Replacements in an antibody Fv against UPF0352 protein SO_2176

Our target is the UPF0352 protein SO_2176 from Gammaproteobacteria: MAIQSKYSNTQVESLIAEILVVLEKHKAPTDLSLMALGNCVTHLLERKVPSESRQAVAEQFAKALAQSVKSN

We start from this Fv, numbered sequentially along each chain: VH: QVQLVQSGAEVKKPGASVKVSCKVSGYLLMGLTTHWVRQAPGKGLEWMGGFDGLDGEAIYAQKFQGRVTMTEDTSTDTAYMELSSLRSEDTAVYYCATEEIFPLPQKPGSPWGQGTLVTVSS VL: QSVVTQPPSVSAAPGQKVTISCSGSSSNIGGYEVSWYQQLPGTAPKLLIYDNNKRASGIPDRFSGSKSGTSATLGITGLQTGDEADYYCGTWDDSLDAGVFGGGTKLTVL

Backbone model:
């Protein structure tokens, strides 16, 4: 977002679209989709974040998600 | 919200090194990309590099490759930029600035530190 | 010299409109989002515009941004004396694998 991001919006949107195509191919209802996506996030945090920091980083991600669904 | 407080001004001789700190509060450093930007007196902004707090990896501008090291201490939420082999043309104000890594469709403002003046004089 | 160029200065009277251009190439502005920063004298830069045309929190709607091709534009209407500052565009450049800033534009309000 704010400083010089190395990822363009087109790059990010393209990846999102491909992920959503996978969910559509499985005919995944919303609950299954969120279950799958939530477990993907958990997996990435387990691989990238040291165990002593993992819960705190997960809480910051959850806060970001909550803020992103707010509307005026 | 996210606040960035940098270490104080420094005076160095040519050939020395300087390490500027940037303490982050209000957010975890591991959830941020931290950028370092400098500004020589009367000149514009110059991007030096960025450190991805999640991956623990840096990208340096080619001009500074080999002289700059960016690190982070997650136990104190403090980012560091070290510049070695200083020259008079490295005299500048050095800023840290952060960007959240996680998906935020809106983020009010991108915080910058207050700046750290580094003076290199013979 | 930056791979992204801005006019070195612009000026106008209070109440008028100015635009500040930011010219680059397909490796930077053409492929990546542009941000705009205001730097008041003696202060750190402050984000005005991100994602080409979105205002940062607390930025009044008389500040606007746009991007077309390899150029970006900051627009300021209803100029006030408090708008006197240096303005920078910033983006990513994939051939340099680096963030880049324009050279900056000094805005003078008469």
């Amino acid at each position: 977002m704010a400083i010089q991001s190395k990822y363009s919006n087109t790059q990010v949107e393209s990846l999102i679209a491909e992920i959503l195509v996978v969910l559509e191919k499985h005919k995944a209802p919303t609950d299954l989709s969120l279950m799958a996506l939530g477990n993907c996030v958990t997996h990435l945090l387990e691989r990238k974040v040291p165990s002593e920091s993992r819960q705190a980083v997960a809480e910051q991600f959850a806060k970001a998600l909550a803020q992103s669904v707010k509307s005026n | 919200q996210v606040q960035l407080v940098q270490s104080g001004a420094e005076v160095k001789k040519p050939g020395a090194s300087v390490k500027v700190s940037c303490k982050v509060s209000g957010y975890l450093l591991m959830g941020l990309t931290t950028h370092w930007v400098r500004q020589a007196p009367g000149k514009g902004l110059e991007w030096m590099g960025g450190f991805d707090g999640l991956d623990g990896e840096a990208i340096y501008a080619q001009k500074f490759q080999g002289r700059v090291t960016m690190t982070e201490d997650t136990s104190t939420d403090t980012a560091y930029m070290e510049l070695s082999s200083l020259r008079s043309e490295d005299t500048a104000v050095y800023y840290c600035a952060t960007e959240e890594i996680f998906p935020l469709p809106q983020k009010p403002g991108s915080p910058w530190g207050q700046g750290t003046l580094v003076t290199v004089s013979s | 010299q930056s791979v992204v160029t801005q006019p070195p200065s612009v000026s106008a009277a209070p109440g008028q409109k100015v635009t500040i251009s930011c010219s680059g190439s397909s490796s930077n502005i053409g492929g990546y989002e542009v941000s705009w920063y205001q730097q008041l004298p003696g202060t750190a830069p402050k984000l005005l515009i991100y994602d080409n045309n979105k205002r940062a929190s607390g930025i009044p709607d008389r500040f606007s941004g746009s991007k077309s091709g390899t150029s970006a534009t900051l627009g300021i209407t209803g100029l006030q004396t408090g708008d006197e500052a240096d303005y920078y565009c910033g983006t990513w450049d994939d051939s340099l694998d680096a963030g880049v800033f324009g050279g900056g534009t000094k805005l003078t309000v008469l």

Every structure here is predicted, and every change in binding is a computer's assessment of those structures, not a measurement.

We begin with aspartate in place of light Glu33 and phenylalanine in place of light Trp92. Predicted binding is reduced. In the starting design, our baseline, Glu33 hydrogen-bonds to the backbone of target Asn9, and Trp92 lies along target Gln4, Ser5 and Lys6. Smaller side chains may fall short, but the mutant cannot be placed reliably enough to tell.

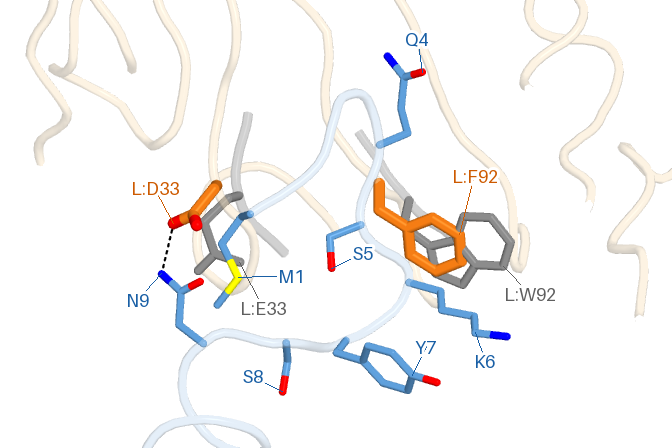
Light Glu33 and Trp92 (gray) and their replacements, aspartate and phenylalanine (orange), near target Gln4 to Asn9 (blue). In every panel, a dashed line is a polar contact in that particular model; the text goes by what most predictions agree on, which may be fewer bonds.

Tyrosine in place of heavy Lys107, with valine in place of light Ser35, is predicted to be neutral. Neither residue at heavy 107 holds the target steadily. Valine trades a hydrogen bond to the backbone of target Ala2 for packing against Ile3 and Gln4, perhaps an even exchange. The baseline stays.

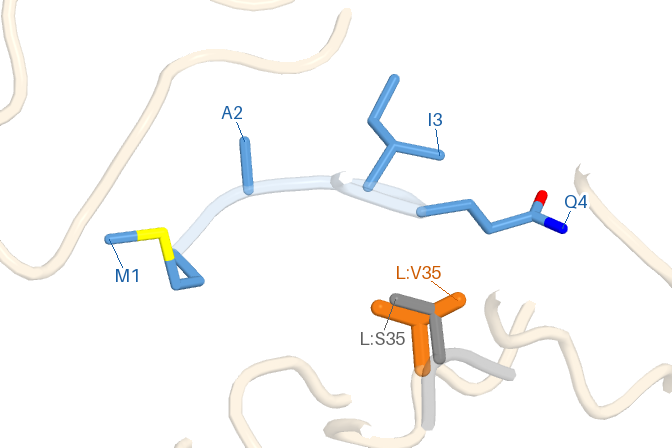
Valine in place of light Ser35, near target Met1 to Gln4.

Now take glycine in place of heavy Leu54, leucine in place of heavy Ser110, glutamine in place of light Glu33 and glycine in place of light Thr91. This mutant ranks far lower. Of the original residues, only Glu33 makes substantial contact, but with no trustworthy structure for the mutant we cannot assign a cause.

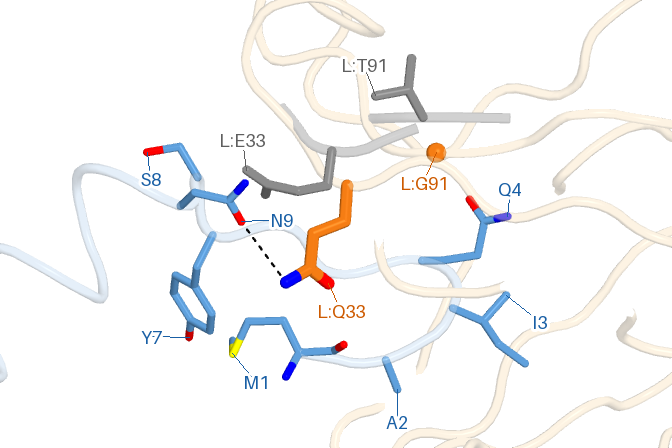
Glutamine in place of light Glu33 and glycine in place of light Thr91, with target Gln4, Ser8 and Asn9.

With asparagine in place of heavy Pro103 and phenylalanine in place of heavy Leu104, predicted binding is improved. In this CDR-H3 loop, leucine reaches only target Ala64, whereas the aromatic ring covers Phe61, Ala64 and Leu65, a hydrophobic patch on a helix. Burying that patch plausibly helps, though the asparagine also picks up target Met1. Both replacements enter the baseline.

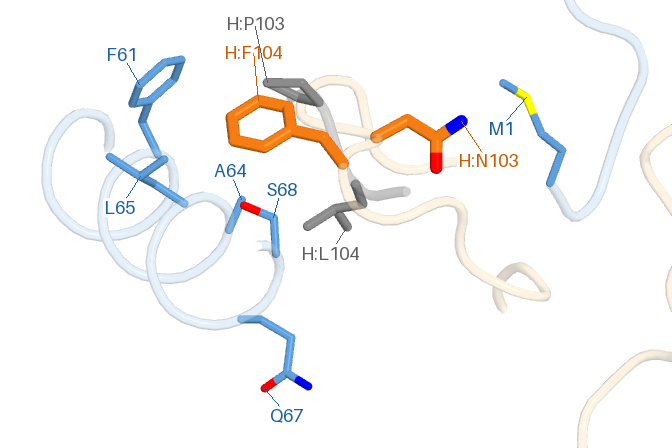
Asparagine and phenylalanine in place of heavy Pro103 and Leu104, with target Met1, Phe61, Ala64 and Leu65.

In CDR-L1, valine in place of light Gly31 and aspartate in place of light Glu33 give lower predicted affinity. Both new residues hydrogen-bond to target Asn9, but glutamate's packing against Ser8 and Asn9 disappears, as does a bond from light Asp51 to Asn9. New hydrogen bonds apparently need not repay what is lost.

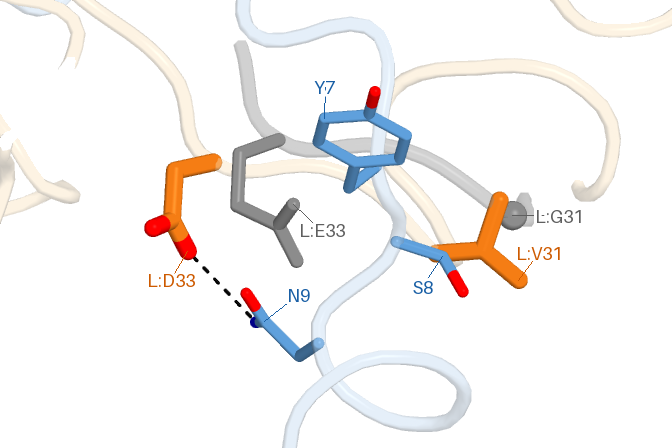
Valine and aspartate in place of light Gly31 and Glu33, near target Tyr7 to Asn9.

Next come tyrosine in place of heavy Asp55 and leucine in place of light Tyr32. The predicted effect is strongly negative. The new tyrosine rests against target Lys48, but where light Tyr32 spans target Lys6, Tyr7 and Ser8, leucine keeps only Ser8. Losing that broad ring is the likelier cost.

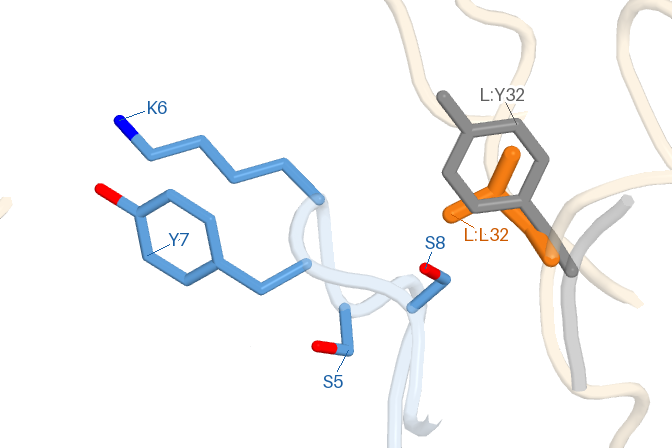
Leucine in place of light Tyr32, near target Ser5 to Ser8.

A mutant with leucine in place of heavy Ile59 and isoleucine in place of heavy Phe102 ranks lower. Ile59 only grazes the target. Phe102, however, lies across target Val57, Gln60 and Phe61, and isoleucine retains just Phe61, suggesting that a compact, branched side chain covers this helix less well.

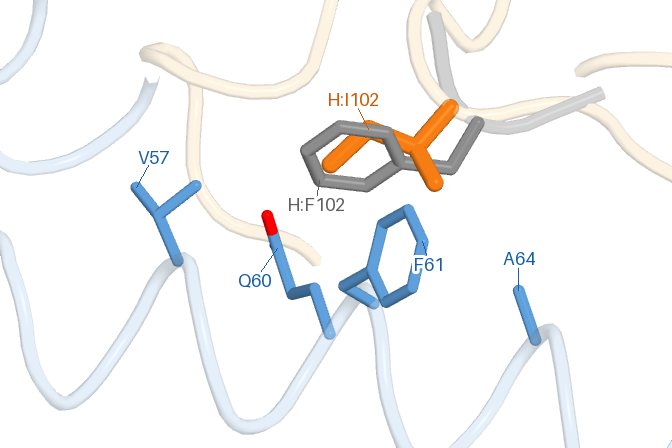
Isoleucine in place of heavy Phe102, near target Val57, Gln60 and Phe61.

Glutamine in place of heavy Glu99, together with leucine in place of heavy Gly109, is predicted to be deleterious. Glutamine gains packing and a backbone hydrogen bond at target Gln4, while leucine hardly engages. Meanwhile heavy Trp112 loses target Ile3, so the target's N-terminal tail may sit less snugly.

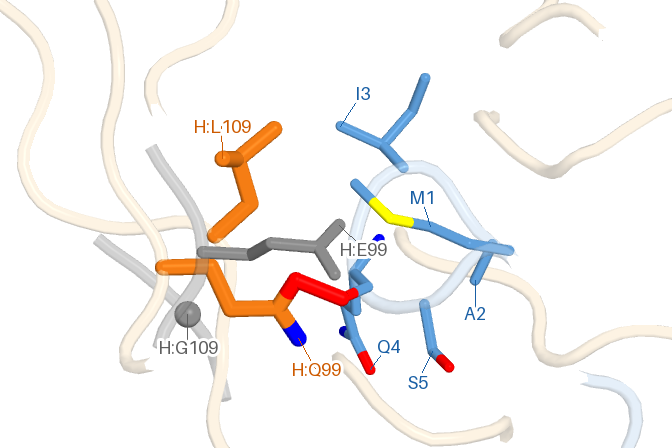
Glutamine and leucine in place of heavy Glu99 and Gly109, near target Met1 to Ser5.

Put tyrosine in place of both heavy His35 and light Thr91, and predicted binding is sharply reduced. Heavy position 35 switches from target Ile3 to Met1, and light Tyr32 lets go of target Tyr7 and Ser8. Heavy Asp52 gains a salt bridge to target Lys6, but the added bulk seems to displace the tail.

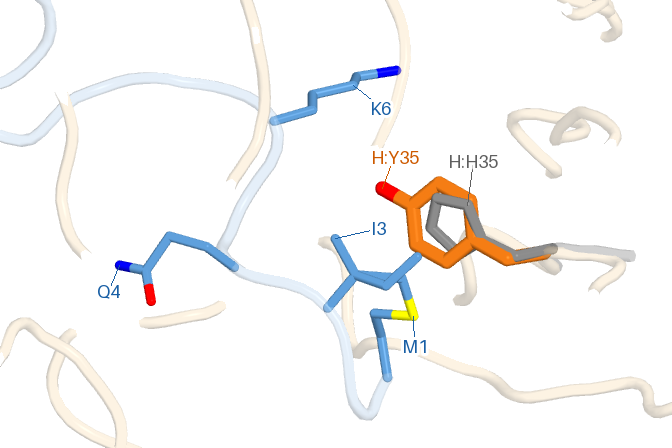
Tyrosine in place of heavy His35, near target Met1, Ile3, Gln4 and Lys6.

Consider valine in place of heavy Leu28, serine in place of heavy Met30, leucine in place of heavy Gly31 and tryptophan in place of light Tyr50. Predicted affinity is lower. The new leucine reaches target Val57 and Gln60, but valine gives up Leu28's hold on target Ala56, Val57 and Gln60, and serine loses all of methionine's packing. Shortening these hydrophobic CDR-H1 side chains probably outweighs the gain.

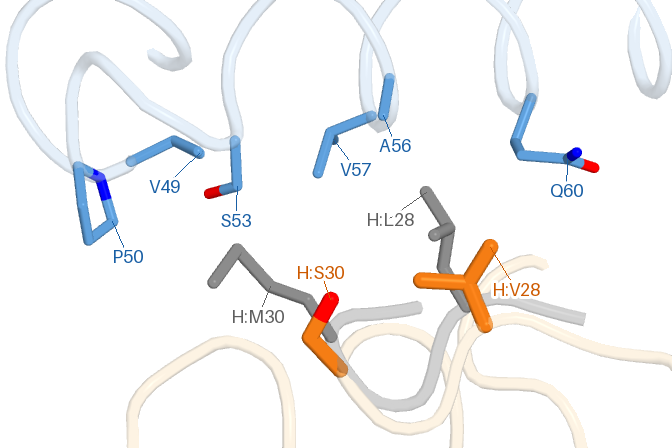
Valine and serine in place of heavy Leu28 and Met30, near target Val49, Ala56, Val57 and Gln60.

Now we have tyrosine in place of both heavy Gly31 and Ile59, arginine in place of light Ser35 and glutamate in place of light Thr91. The mutant ranks much lower. Heavy Tyr31 engages the target helix and arginine the tail, both scarcely touched by their predecessors. Yet heavy Tyr27 and Leu28 lose packing on that helix, perhaps crowded by the new ring.

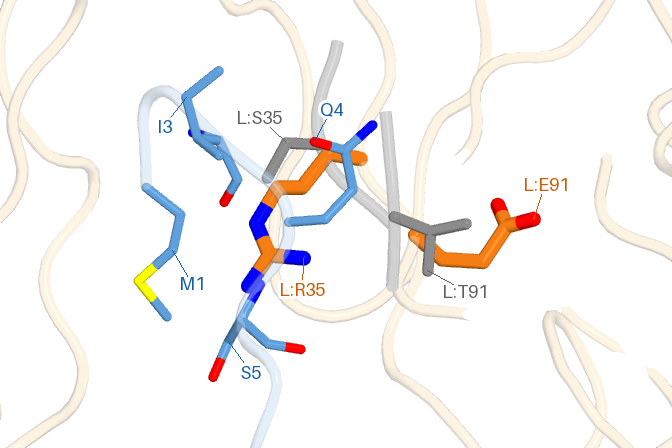
Arginine and glutamate in place of light Ser35 and Thr91, near target Met1, Ile3 and Gln4.

For glycine in place of heavy Pro105 and tryptophan in place of light Tyr50, the predicted effect is positive. Neither new residue makes a lasting contact, and proline's contact with target Ser68 is gone. But neighboring heavy Gln106 now settles against target Ala64, Gln67 and Ser68, possibly because glycine frees the loop. We carry both replacements forward.

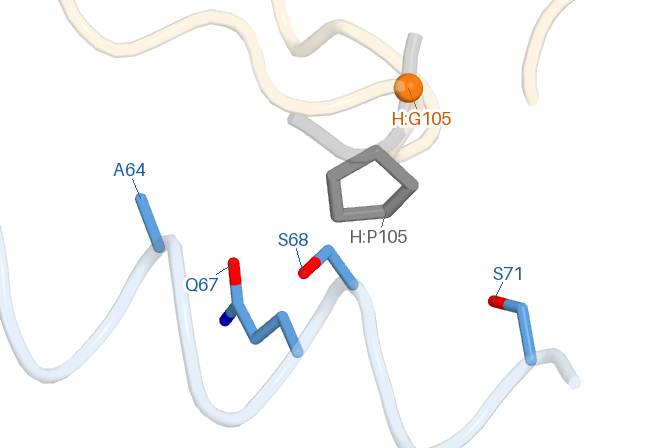
Glycine in place of heavy Pro105, near target Ala64, Gln67 and Ser68.

Asparagine in place of heavy Phe104 and phenylalanine in place of light Tyr32 reduce predicted binding. The light-chain ring keeps target Tyr7 and Ser8 and adds Lys6. The small, polar asparagine, however, abandons target Phe61, Ala64 and Leu65 for Ser68, which points to the uncovered hydrophobic patch as the cost.

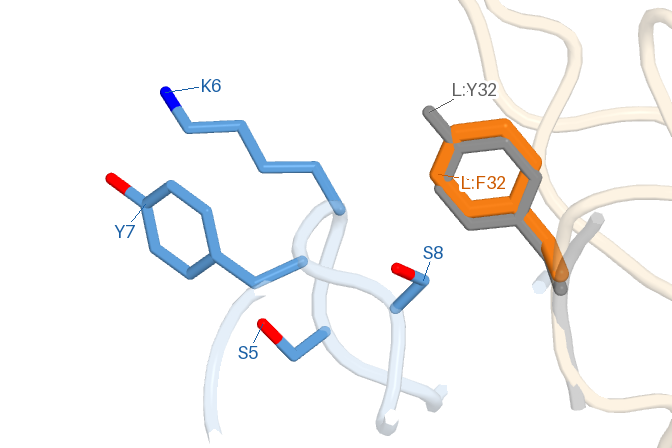
Phenylalanine in place of light Tyr32, near target Ser5 to Ser8.

Take threonine in place of both heavy Gly31 and light Gly31, asparagine in place of heavy Asp55, and tyrosine in place of light Trp50. Predicted affinity is higher. Heavy Thr31 packs against target Val57 and Gln60, where glycine offered little, and the restored tyrosine meets target Met1. These gains may outweigh the loss of Asp55's salt bridge to target Lys48 and some packing elsewhere; light Thr31 stays peripheral. The whole set joins the baseline.

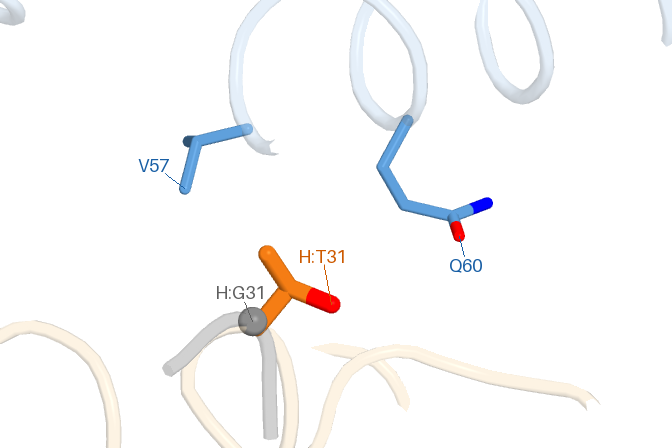
Threonine in place of heavy Gly31, near target Val57 and Gln60.

With tryptophan in place of heavy Phe104 and alanine in place of light Glu33, the design ranks lower. Tryptophan covers the same target residues as phenylalanine. Alanine forfeits glutamate's packing on target Ser8 and Asn9 and its hydrogen bond, making it the more likely cause.

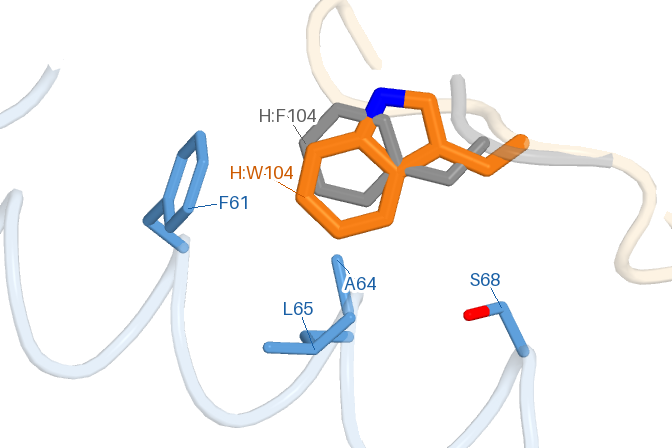
Tryptophan in place of heavy Phe104, near target Phe61, Ala64 and Leu65.

Another mutant has tyrosine in place of heavy Phe104, alanine in place of heavy Ser110, phenylalanine in place of light Tyr32 and lysine in place of light Ser35. The predicted effect is negative. Both rings keep and extend their contacts, and alanine contributes little. Lysine reaches target Ile3 while light Tyr37 loses its packing there, so crowding is possible, but the contacts give no clear explanation.

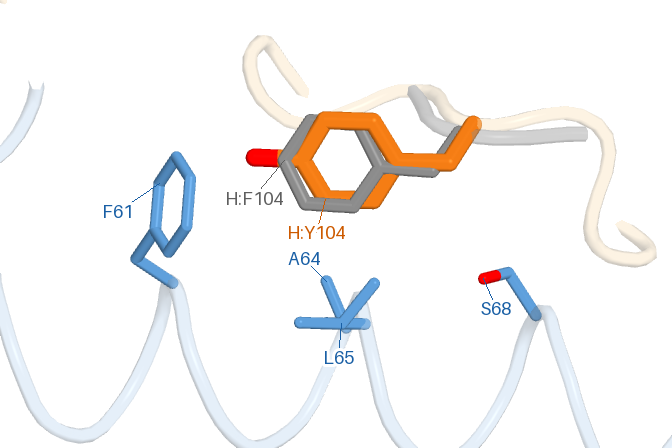
Tyrosine in place of heavy Phe104, near target Phe61, Ala64, Leu65 and Ser68.

Valine in place of heavy Thr31, paired with glycine in place of heavy Gln106, is predicted to be deleterious. Valine, shaped much like threonine, keeps target Val57 and Gln60. Glycine has no side chain to lay against target Gln67 and Ser68, which probably explains the drop.

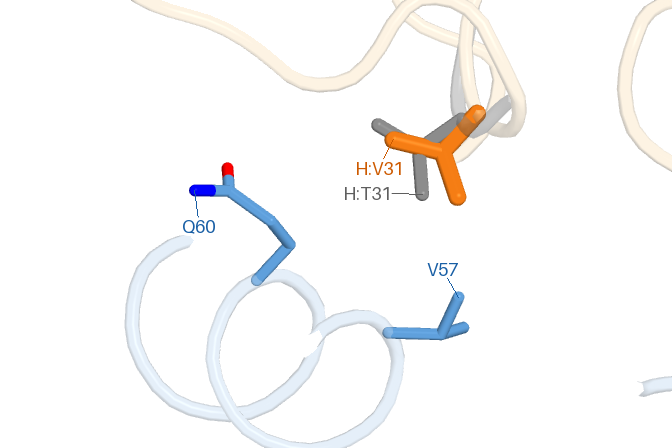
Valine in place of heavy Thr31, near target Val57 and Gln60.

The best design overall carries heavy Thr31, Asn55, Asn103, Phe104 and Gly105, plus light Thr31. It ranks far higher than the start, with a confidently predicted interface: VH: QVQLVQSGAEVKKPGASVKVSCKVSGYLLMTLTTHWVRQAPGKGLEWMGGFDGLNGEAIYAQKFQGRVTMTEDTSTDTAYMELSSLRSEDTAVYYCATEEIFNFGQKPGSPWGQGTLVTVSS VL: QSVVTQPPSVSAAPGQKVTISCSGSSSNIGTYEVSWYQQLPGTAPKLLIYDNNKRASGIPDRFSGSKSGTSATLGITGLQTGDEADYYCGTWDDSLDAGVFGGGTKLTVL

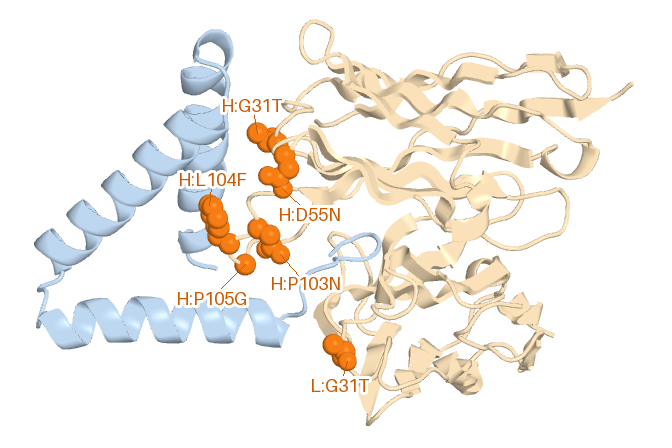
The final complex, with the target pale blue, the binder pale orange and side chains that differ from the start as orange spheres.

So what does this target want? Because the replacements come in groups, our reading of each position is an inference. Along the target helix from Ala56 to Ser68, the predictions favor broad, mostly hydrophobic cover from the heavy chain: Tyr27, Leu28 and Met30, a modest side chain such as threonine at 31, and phenylalanines at 102 and 104. Beyond these, they favor heavy Gln106 with a flexible residue before it.

Along the target's N-terminal stretch, they favor aromatic rings at light 32 and 92, glutamate at light 33 to reach the Asn9 backbone, and room for target Ile3 among heavy His35, heavy Trp112 and light Tyr37. They argue against shrinking the side chains that carry this packing, putting a small polar residue at heavy 104, or adding bulk around the tail, where a new contact often comes at the expense of an existing one.